# A helical minibinder against a Robinsoniella sigma-70 region 4 protein

The target is a Robinsoniella protein containing an RNA polymerase sigma-70 region 4 domain. Its site is largely helical and mixes acidic side chains with exposed hydrophobic ones.

Target sequence: MPKGGNRYVCIYKTEIWEEYEMLDKKMLEEYKVLGKEIASLKMQLADKKNQAMGCSKDKRRRVLELEKKLKHQMEECEVQKLEVEEFITDIEDVTTRMIFRYLYLENLTQKEVERKIHLDQSVISKRVTRYLKLHSMHKNT

Starting binder, 65 residues: MSPAERRAEIARLERLIRHADVHYAIEAEILEASGGGSGAREPERILRRLRFYRRQFVRQLAALR

The two are predicted to dock like this:
């Protein structure tokens, strides 16, 4: 780094980039679980709505508070799910974008992706890794 | 988790949030300077990523309280 570089940029690179890359990978891998969690929370919300209609005043208040927490959790899951979809949509390279869609949105195996894209596993893995490193925060700060 | 470990993790997360905020401000200035159009695409993408990372740090910090 040449003299006169931003002090925050230097400190930022060593710790922050590693953290961002870890968060990106975690976000992508959690997508399949988020769909299941949203479905579960929807069922729990319907259950609490019915329970509140049949309760005493005091119990109803507590059930309604739990309902609020469940709705908040569901909304956070929906935001996270959308963030994964936006991340993948932002990929400009068609081949790389399709690899990410197959692997993380459609949950295809590596072998299935190889067949659809006509690239072997090592090339697919390298494209994923390269994109995550190239499209973390500042590309060269 | 020990109390010392909890305090250290809180401090780490607070530092990460501060760094994300500084980076966000820098990138927001880059976006404004771009004048819109195709030159705004990359800064807008980076700003979306910074908001996501910051939300995750805040969520982790809240879990430690």
């Amino acid at each position: 780094m040449p003299k006169g570089g931003n002090r925050y940029v230097c400190i930022y690179k060593t710790e922050i980039w590693e953290e961002y890359e870890m968060l990106d990978k975690k976000m992508l891998e959690e997508y399949k679980v988020l769909g299941k969690e949203i479905a579960s929370l929807k069922m729990q919300l319907a259950d609490k709505k019915n329970q509140a209609m049949g309760c005493s005043k005091d119990k109803r208040r507590r059930v309604l508070e739990l309902e609020k927490k469940l709705k908040h959790q569901m909304e956070e899951c929906e935001v996270q799910k959308l963030e994964v979809e936006e991340f993948i949509t932002d990929i400009e390279d068609v081949t790389t974008r399709m690899i990410f869609r197959y692997l993380y949105l459609e949950n295809l195996t590596q072998k299935e992706v190889e067949r659809k894209i006509h690239l072997d596993q090592s090339v697919i893995s390298k494209r994923v890794t390269r994109y995550l490193k190239l499209h973390s925060m500042h590309k060269n700060t | 988790m020990s109390p010392a470990e909890r305090r250290a993790e809180i401090a780490r997360l607070e530092r990460l949030i501060r760094h994300a905020d500084v980076h966000y401000a820098i990138e927001a200035e880059i976006l404004e300077a771009s004048g819109g159009g195709s030159g705004a695409r990359e800064p807008e993408r980076i700003l979306r990523r910074l908001r996501f990372y910051r939300r995750q740090f805040v969520r982790q910090l809240a879990a430690l309280r």

The binder's first helix lies against target E15, I16 and E19. Its second crosses target Y20, L23, D24 and M27 and reaches E83, D90 and M137. All structures and binding effects described here are computed, not measured. Each variant is compared with the baseline, the best design up to that point.

## The first helix and the surface around target Y20

Binder R15 forms a salt bridge with target E15. If R15Q is tested, it should come out about level with the baseline. Glutamine makes no lasting contact, which suggests that this bridge alone contributes little. The starting design stays.

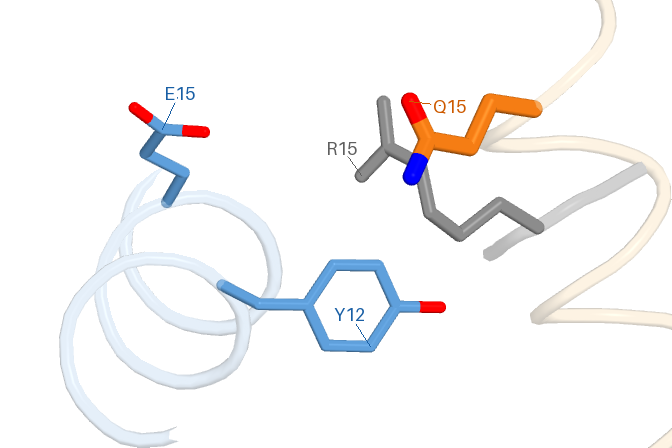
R15Q beside target Y12 and E15, with the old side chain gray, the new one orange and target residues blue. Here and below, any dashes link polar atoms that lie close in one sampled model; the text follows the consensus of the predictions, so the two can differ.

In V22E+Y53W+L64A, the original valine touches target Y8 and the leucine has no steady partner. The tyrosine lies against target Y20, L23, D24 and M137, hydrogen-bonding to D24. Upon mutation, the complex is predicted to form about as readily, and the baseline stands. The binder shifts and loses the Y8 and M137 contacts at these positions, but tryptophan keeps the rest, apparently serving as another aromatic hydrogen-bond donor.

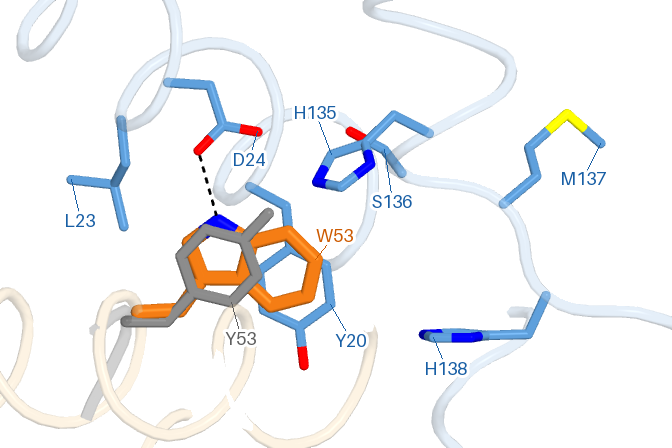
Y53W with target Y20, L23, D24 and M137.

The binder is altered by L16F, where leucine rests on target E15, I16 and E19. Its predicted grip is thereby tightened, and the mutation is kept. Phenylalanine meets the same residues, while binder R15 gains contact with target Y12. The broader ring probably covers the isoleucine and the glutamates' carbon stems more fully.

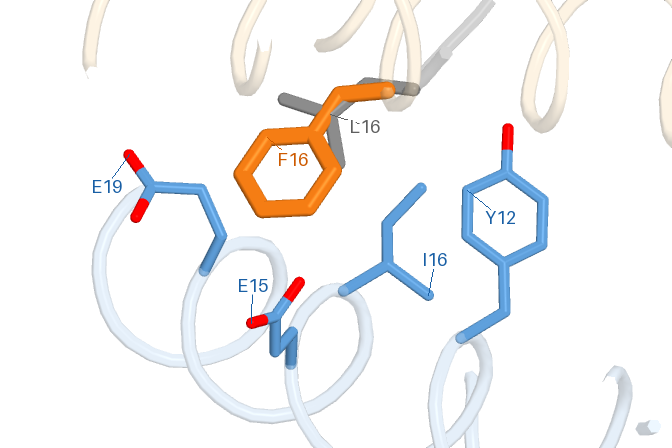
L16F with target Y12, E15, I16 and E19.

Binder H23 now touches target T141. With H23Q, the modelled complex seems more tightly bound, and this becomes the baseline. Glutamine hydrogen-bonds to target Y20, so its flexible amide may suit the tyrosine hydroxyl better than the histidine ring does.

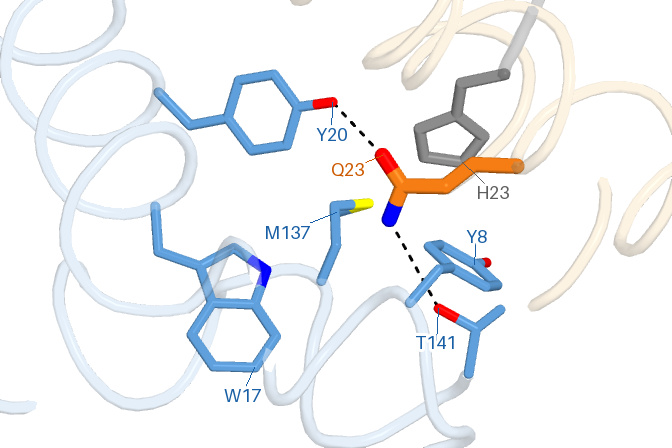
H23Q with target W17, Y20, M137 and T141.

## Contacts along both helices

Q23N+E27K+F52M changes that glutamine, a glutamate with no steady partner, and a phenylalanine lying on target L23, M27 and E83. When it comes to this variant, predicted binding gets much worse. Binder N23 and K27 only graze the target's C-terminal end, and M52 keeps target M27 and E83 but not L23. The shorter amide loses the bond to target Y20, a plausible cost, though the mutations are not separated.

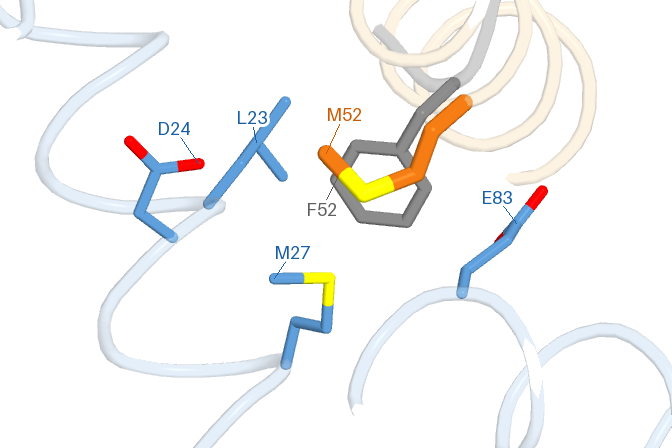
F52M with target L23, D24, M27 and E83.

Binder R12 forms salt bridges with target E15 and E19. If R12Y is tested, it should come out far behind the baseline. The binder can no longer be placed reliably on the target. A likely reason is that neutral tyrosine cannot replace a positive charge between the glutamates.

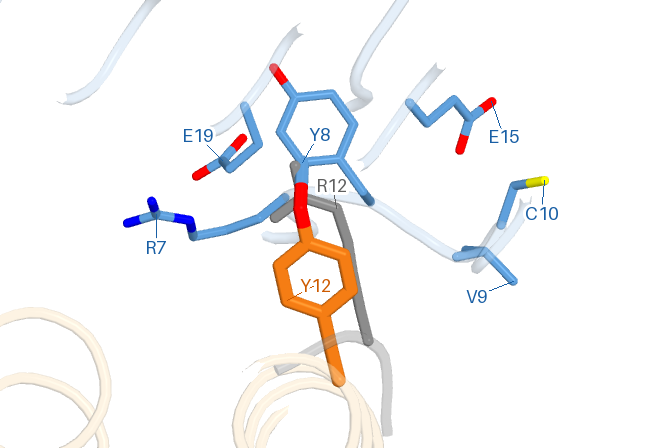
R12Y with target Y8, E15 and E19.

In V22E+E42R+F52M, the valine has no steady contact, the glutamate brushes target K139 and N140, and the phenylalanine covers target L23, M27 and E83. Upon these mutations, the complex is expected to form more readily, and all are carried forward. The binder repositions, with R42 hydrogen-bonding to the backbone of target N140. Binder R45 pairs with target E92, and binder R49 trades target D24 for bonds to Y131 and the H135 backbone. V22E and F52M have each appeared without a gain, which points toward E42R without isolating it.

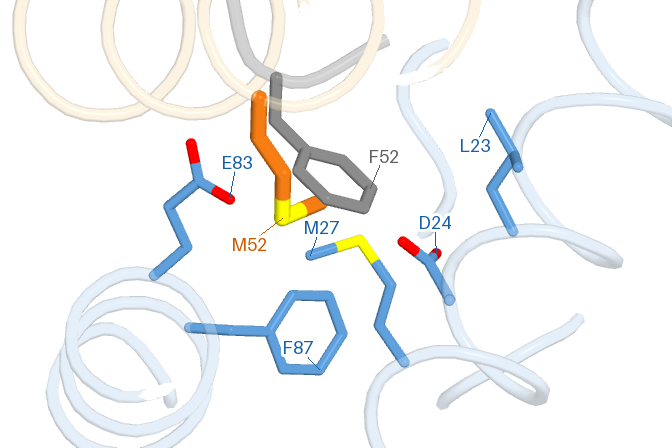
F52M with target L23, M27, E83 and F87.

## The acidic patches and nearby hydrophobic contacts

The binder is altered by R12K+R45L+L50M, at positions that respectively engage target E15 and E19, D90 and E92, and M137. Its predicted grip is thereby loosened. Lysine scarcely reaches target E15, leucine keeps only D90, and methionine adds Y20. The lost salt bridges probably outweigh the added packing.

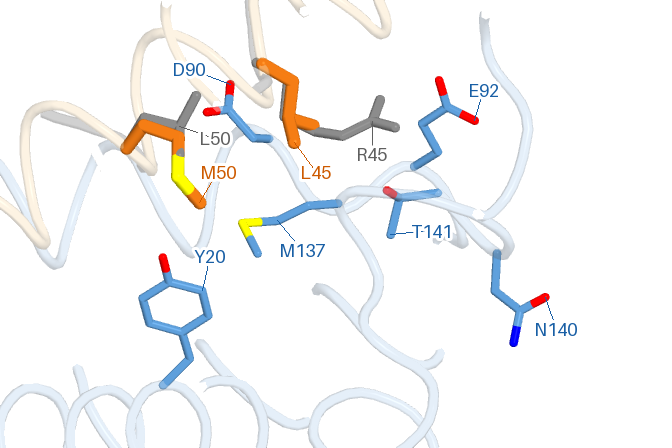
R45L and L50M with target Y20, D90, E92 and M137.

Binder R49 lies against target F87 and M137 while bonding to Y131 and H135. Binder Q56 touches target L23 and M27, and binder R59 bonds to target E76 and Q80. With R49A+Q56E+R59I, the modelled complex seems far more loosely bound. The binder moves, and alanine and isoleucine make almost no contact. A new bridge from binder E56 to target K26 apparently cannot repay the loss of both arginine networks.

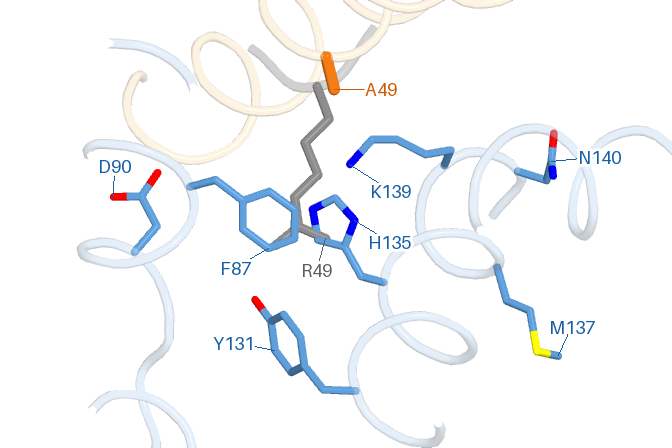
R49A with target F87, Y131, H135 and M137.

Binder F16 covers target E15, I16 and E19. When it comes to the reversion F16L, predicted binding gets worse. Leucine loses target E15, as do binder R12 and R15. This agrees with the forward mutation and suggests that the ring also helps seat its charged neighbours.

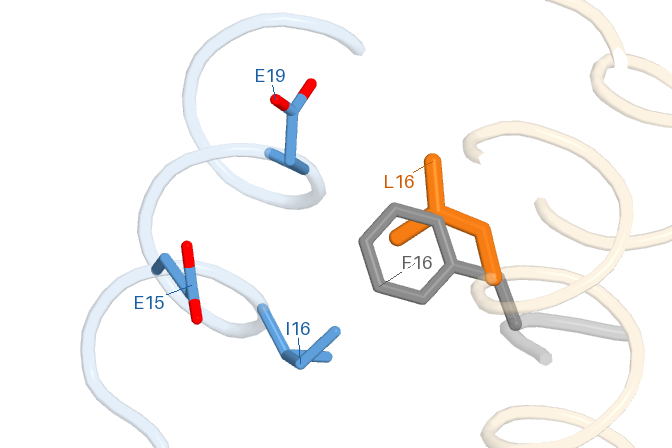
F16L with target E15, I16 and E19.

I46V+L50M+R59Q replaces two residues touching target M137 and the arginine that meets target E76 and Q80. If tested, it should come out behind the baseline. Valine only skims M137, methionine moves over to target Y20, and glutamine hardly reaches E76. Either the thinner packing or the missing salt bridge could be responsible.

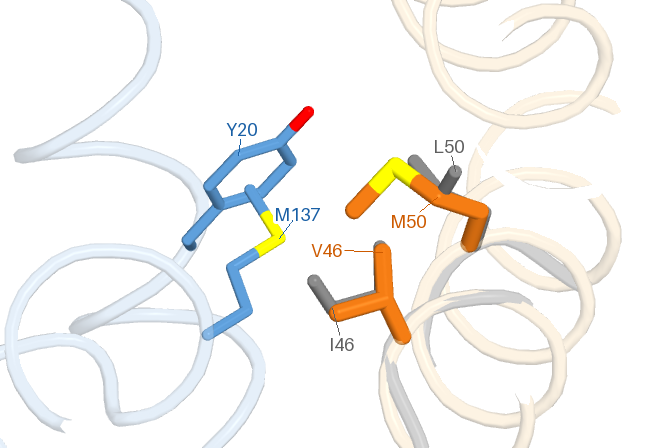
L50M and I46V with target Y20 and M137.

## The edge at target D90 and the central patch

Binder R45 rests on target D90 and pairs with E92. Upon R45K, the complex is predicted to form less readily. Lysine keeps the charge and the D90 contact but loses the bridge. In this setting it seems a poor stand-in, perhaps because its shorter side chain leaves that charge unpaired.

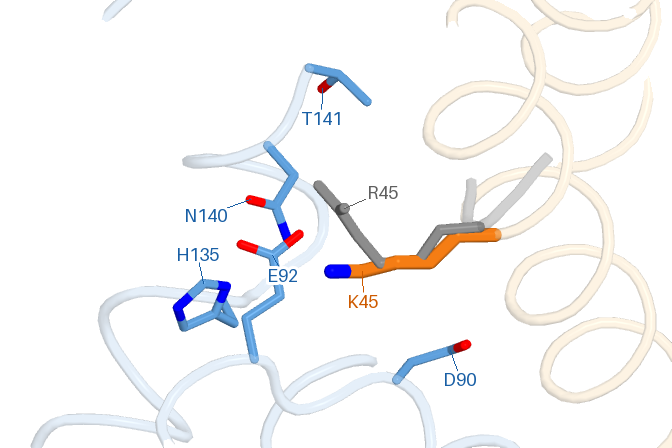
R45K with target D90 and E92.

The binder is altered by R12K+R15M+R48K. The first arginine bridges to target E15 and E19, the second to E15, and the third to D90. The predicted grip is greatly loosened. Binder K48 keeps its bridge, but K12 only brushes target E15 and M15 turns to target Y12. Since R15Q was tolerated earlier, the likelier cause is losing binder R12, or R12 and R15 together.

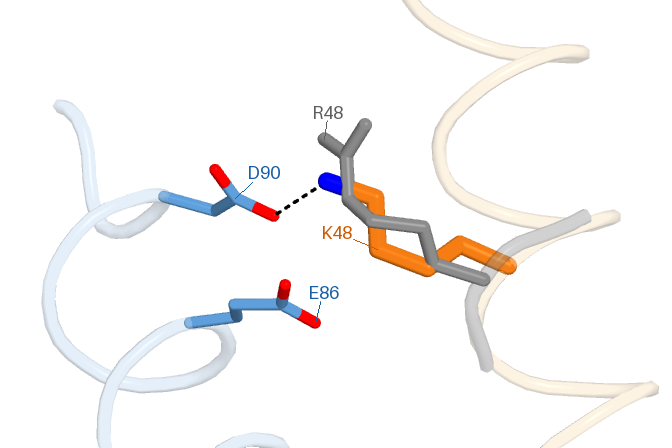
R48K with target E86 and D90.

Binder A40 has no steady partner, whereas R45 meets target D90 and E92, and R49 meets target F87, Y131, H135 and M137. With A40G+R45A+R49M, the modelled complex seems far more loosely bound. The binder shifts, methionine settles against target M27, E83, M137 and H138, and binder A45 makes little contact. Binder R48 also loses its bridge to target D90. Methionine's inability to replace the arginine's hydrogen bonds may be to blame, and glycine may weaken the helix.

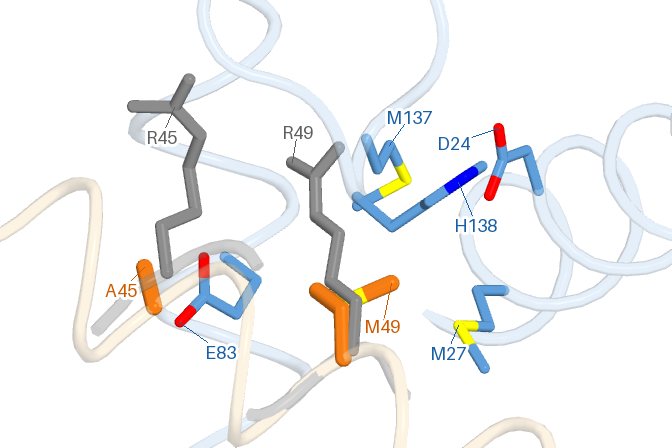
R49M and R45A, with the old binder laid onto the new pose, near target D24, M27, E83, M137 and H138.

Binder A20 grazes target Y20, binder L50 touches target M137, and binder Q56 lies on target L23 and M27. When it comes to A20V+L50M+Q56F, predicted binding gets much worse. Valine and methionine both rest against target Y20, and phenylalanine keeps the glutamine's partners. These contacts do not explain the drop.

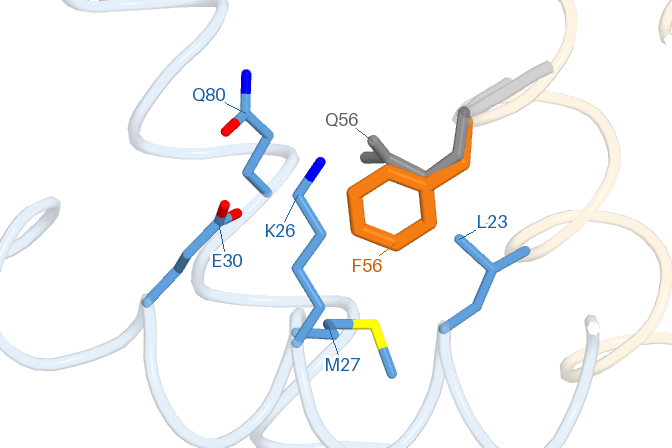
Q56F with target L23, K26 and M27.

In A20T+S38A+R45A, the alanine being replaced grazes target Y20, the serine has no steady partner, and the arginine meets target D90 and E92. If tested, this variant should come out ahead of the baseline, and it is kept. Threonine hydrogen-bonds to target Y20, binder A38 stays out of contact, and A45 still touches target D90. Binder R49 gives up target Y131 and regains D24. The new polar contacts may outweigh the lost E92 bridge, although no mutation can be credited alone.

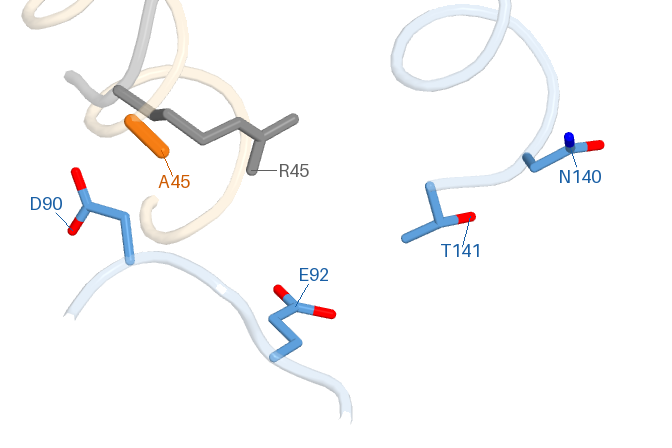
R45A with target D90, E92, N140 and T141.

## The interface as a whole

The best design carries L16F+A20T+V22E+H23Q+S38A+E42R+R45A+F52M. It is predicted to bind far better than the starting binder, with a confidently modelled interface.

Final sequence: MSPAERRAEIARLERFIRHTDEQYAIEAEILEASGGGAGARRPEAILRRLRMYRRQFVRQLAALR

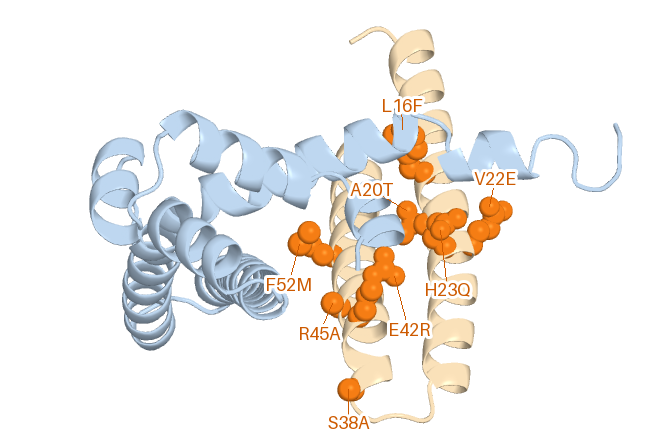
The final complex, with the target pale blue, the binder pale orange and side chains that differ from the start as orange spheres.

On the binder's first helix, the predictions favor arginine at 12 facing target E19, and phenylalanine over leucine at 16. They also favor a hydrogen-bonding partner for target Y20, supplied first by glutamine at 23 and finally by threonine at 20.

On the second helix, the favored design covers target Y20, L23 and M27 with binder L50, M52, Y53, Q56 and F57, and position 53 suits an aromatic donor to target D24. Binder arginines 48, 49, 55 and 59 pair with target D90, D24, E83 and E76 respectively, though none is varied alone. Position 45 depends on context: lysine is disfavored against arginine, yet alanine is accepted alongside A20T+S38A.

The predictions discourage replacing binder R12, R49 or R59, or assuming that lysine can stand in for arginine. Every variant containing L50M also falls behind, always in company with other mutations. Added hydrophobic contact appears to be a poor trade for well-placed salt bridges and hydrogen bonds.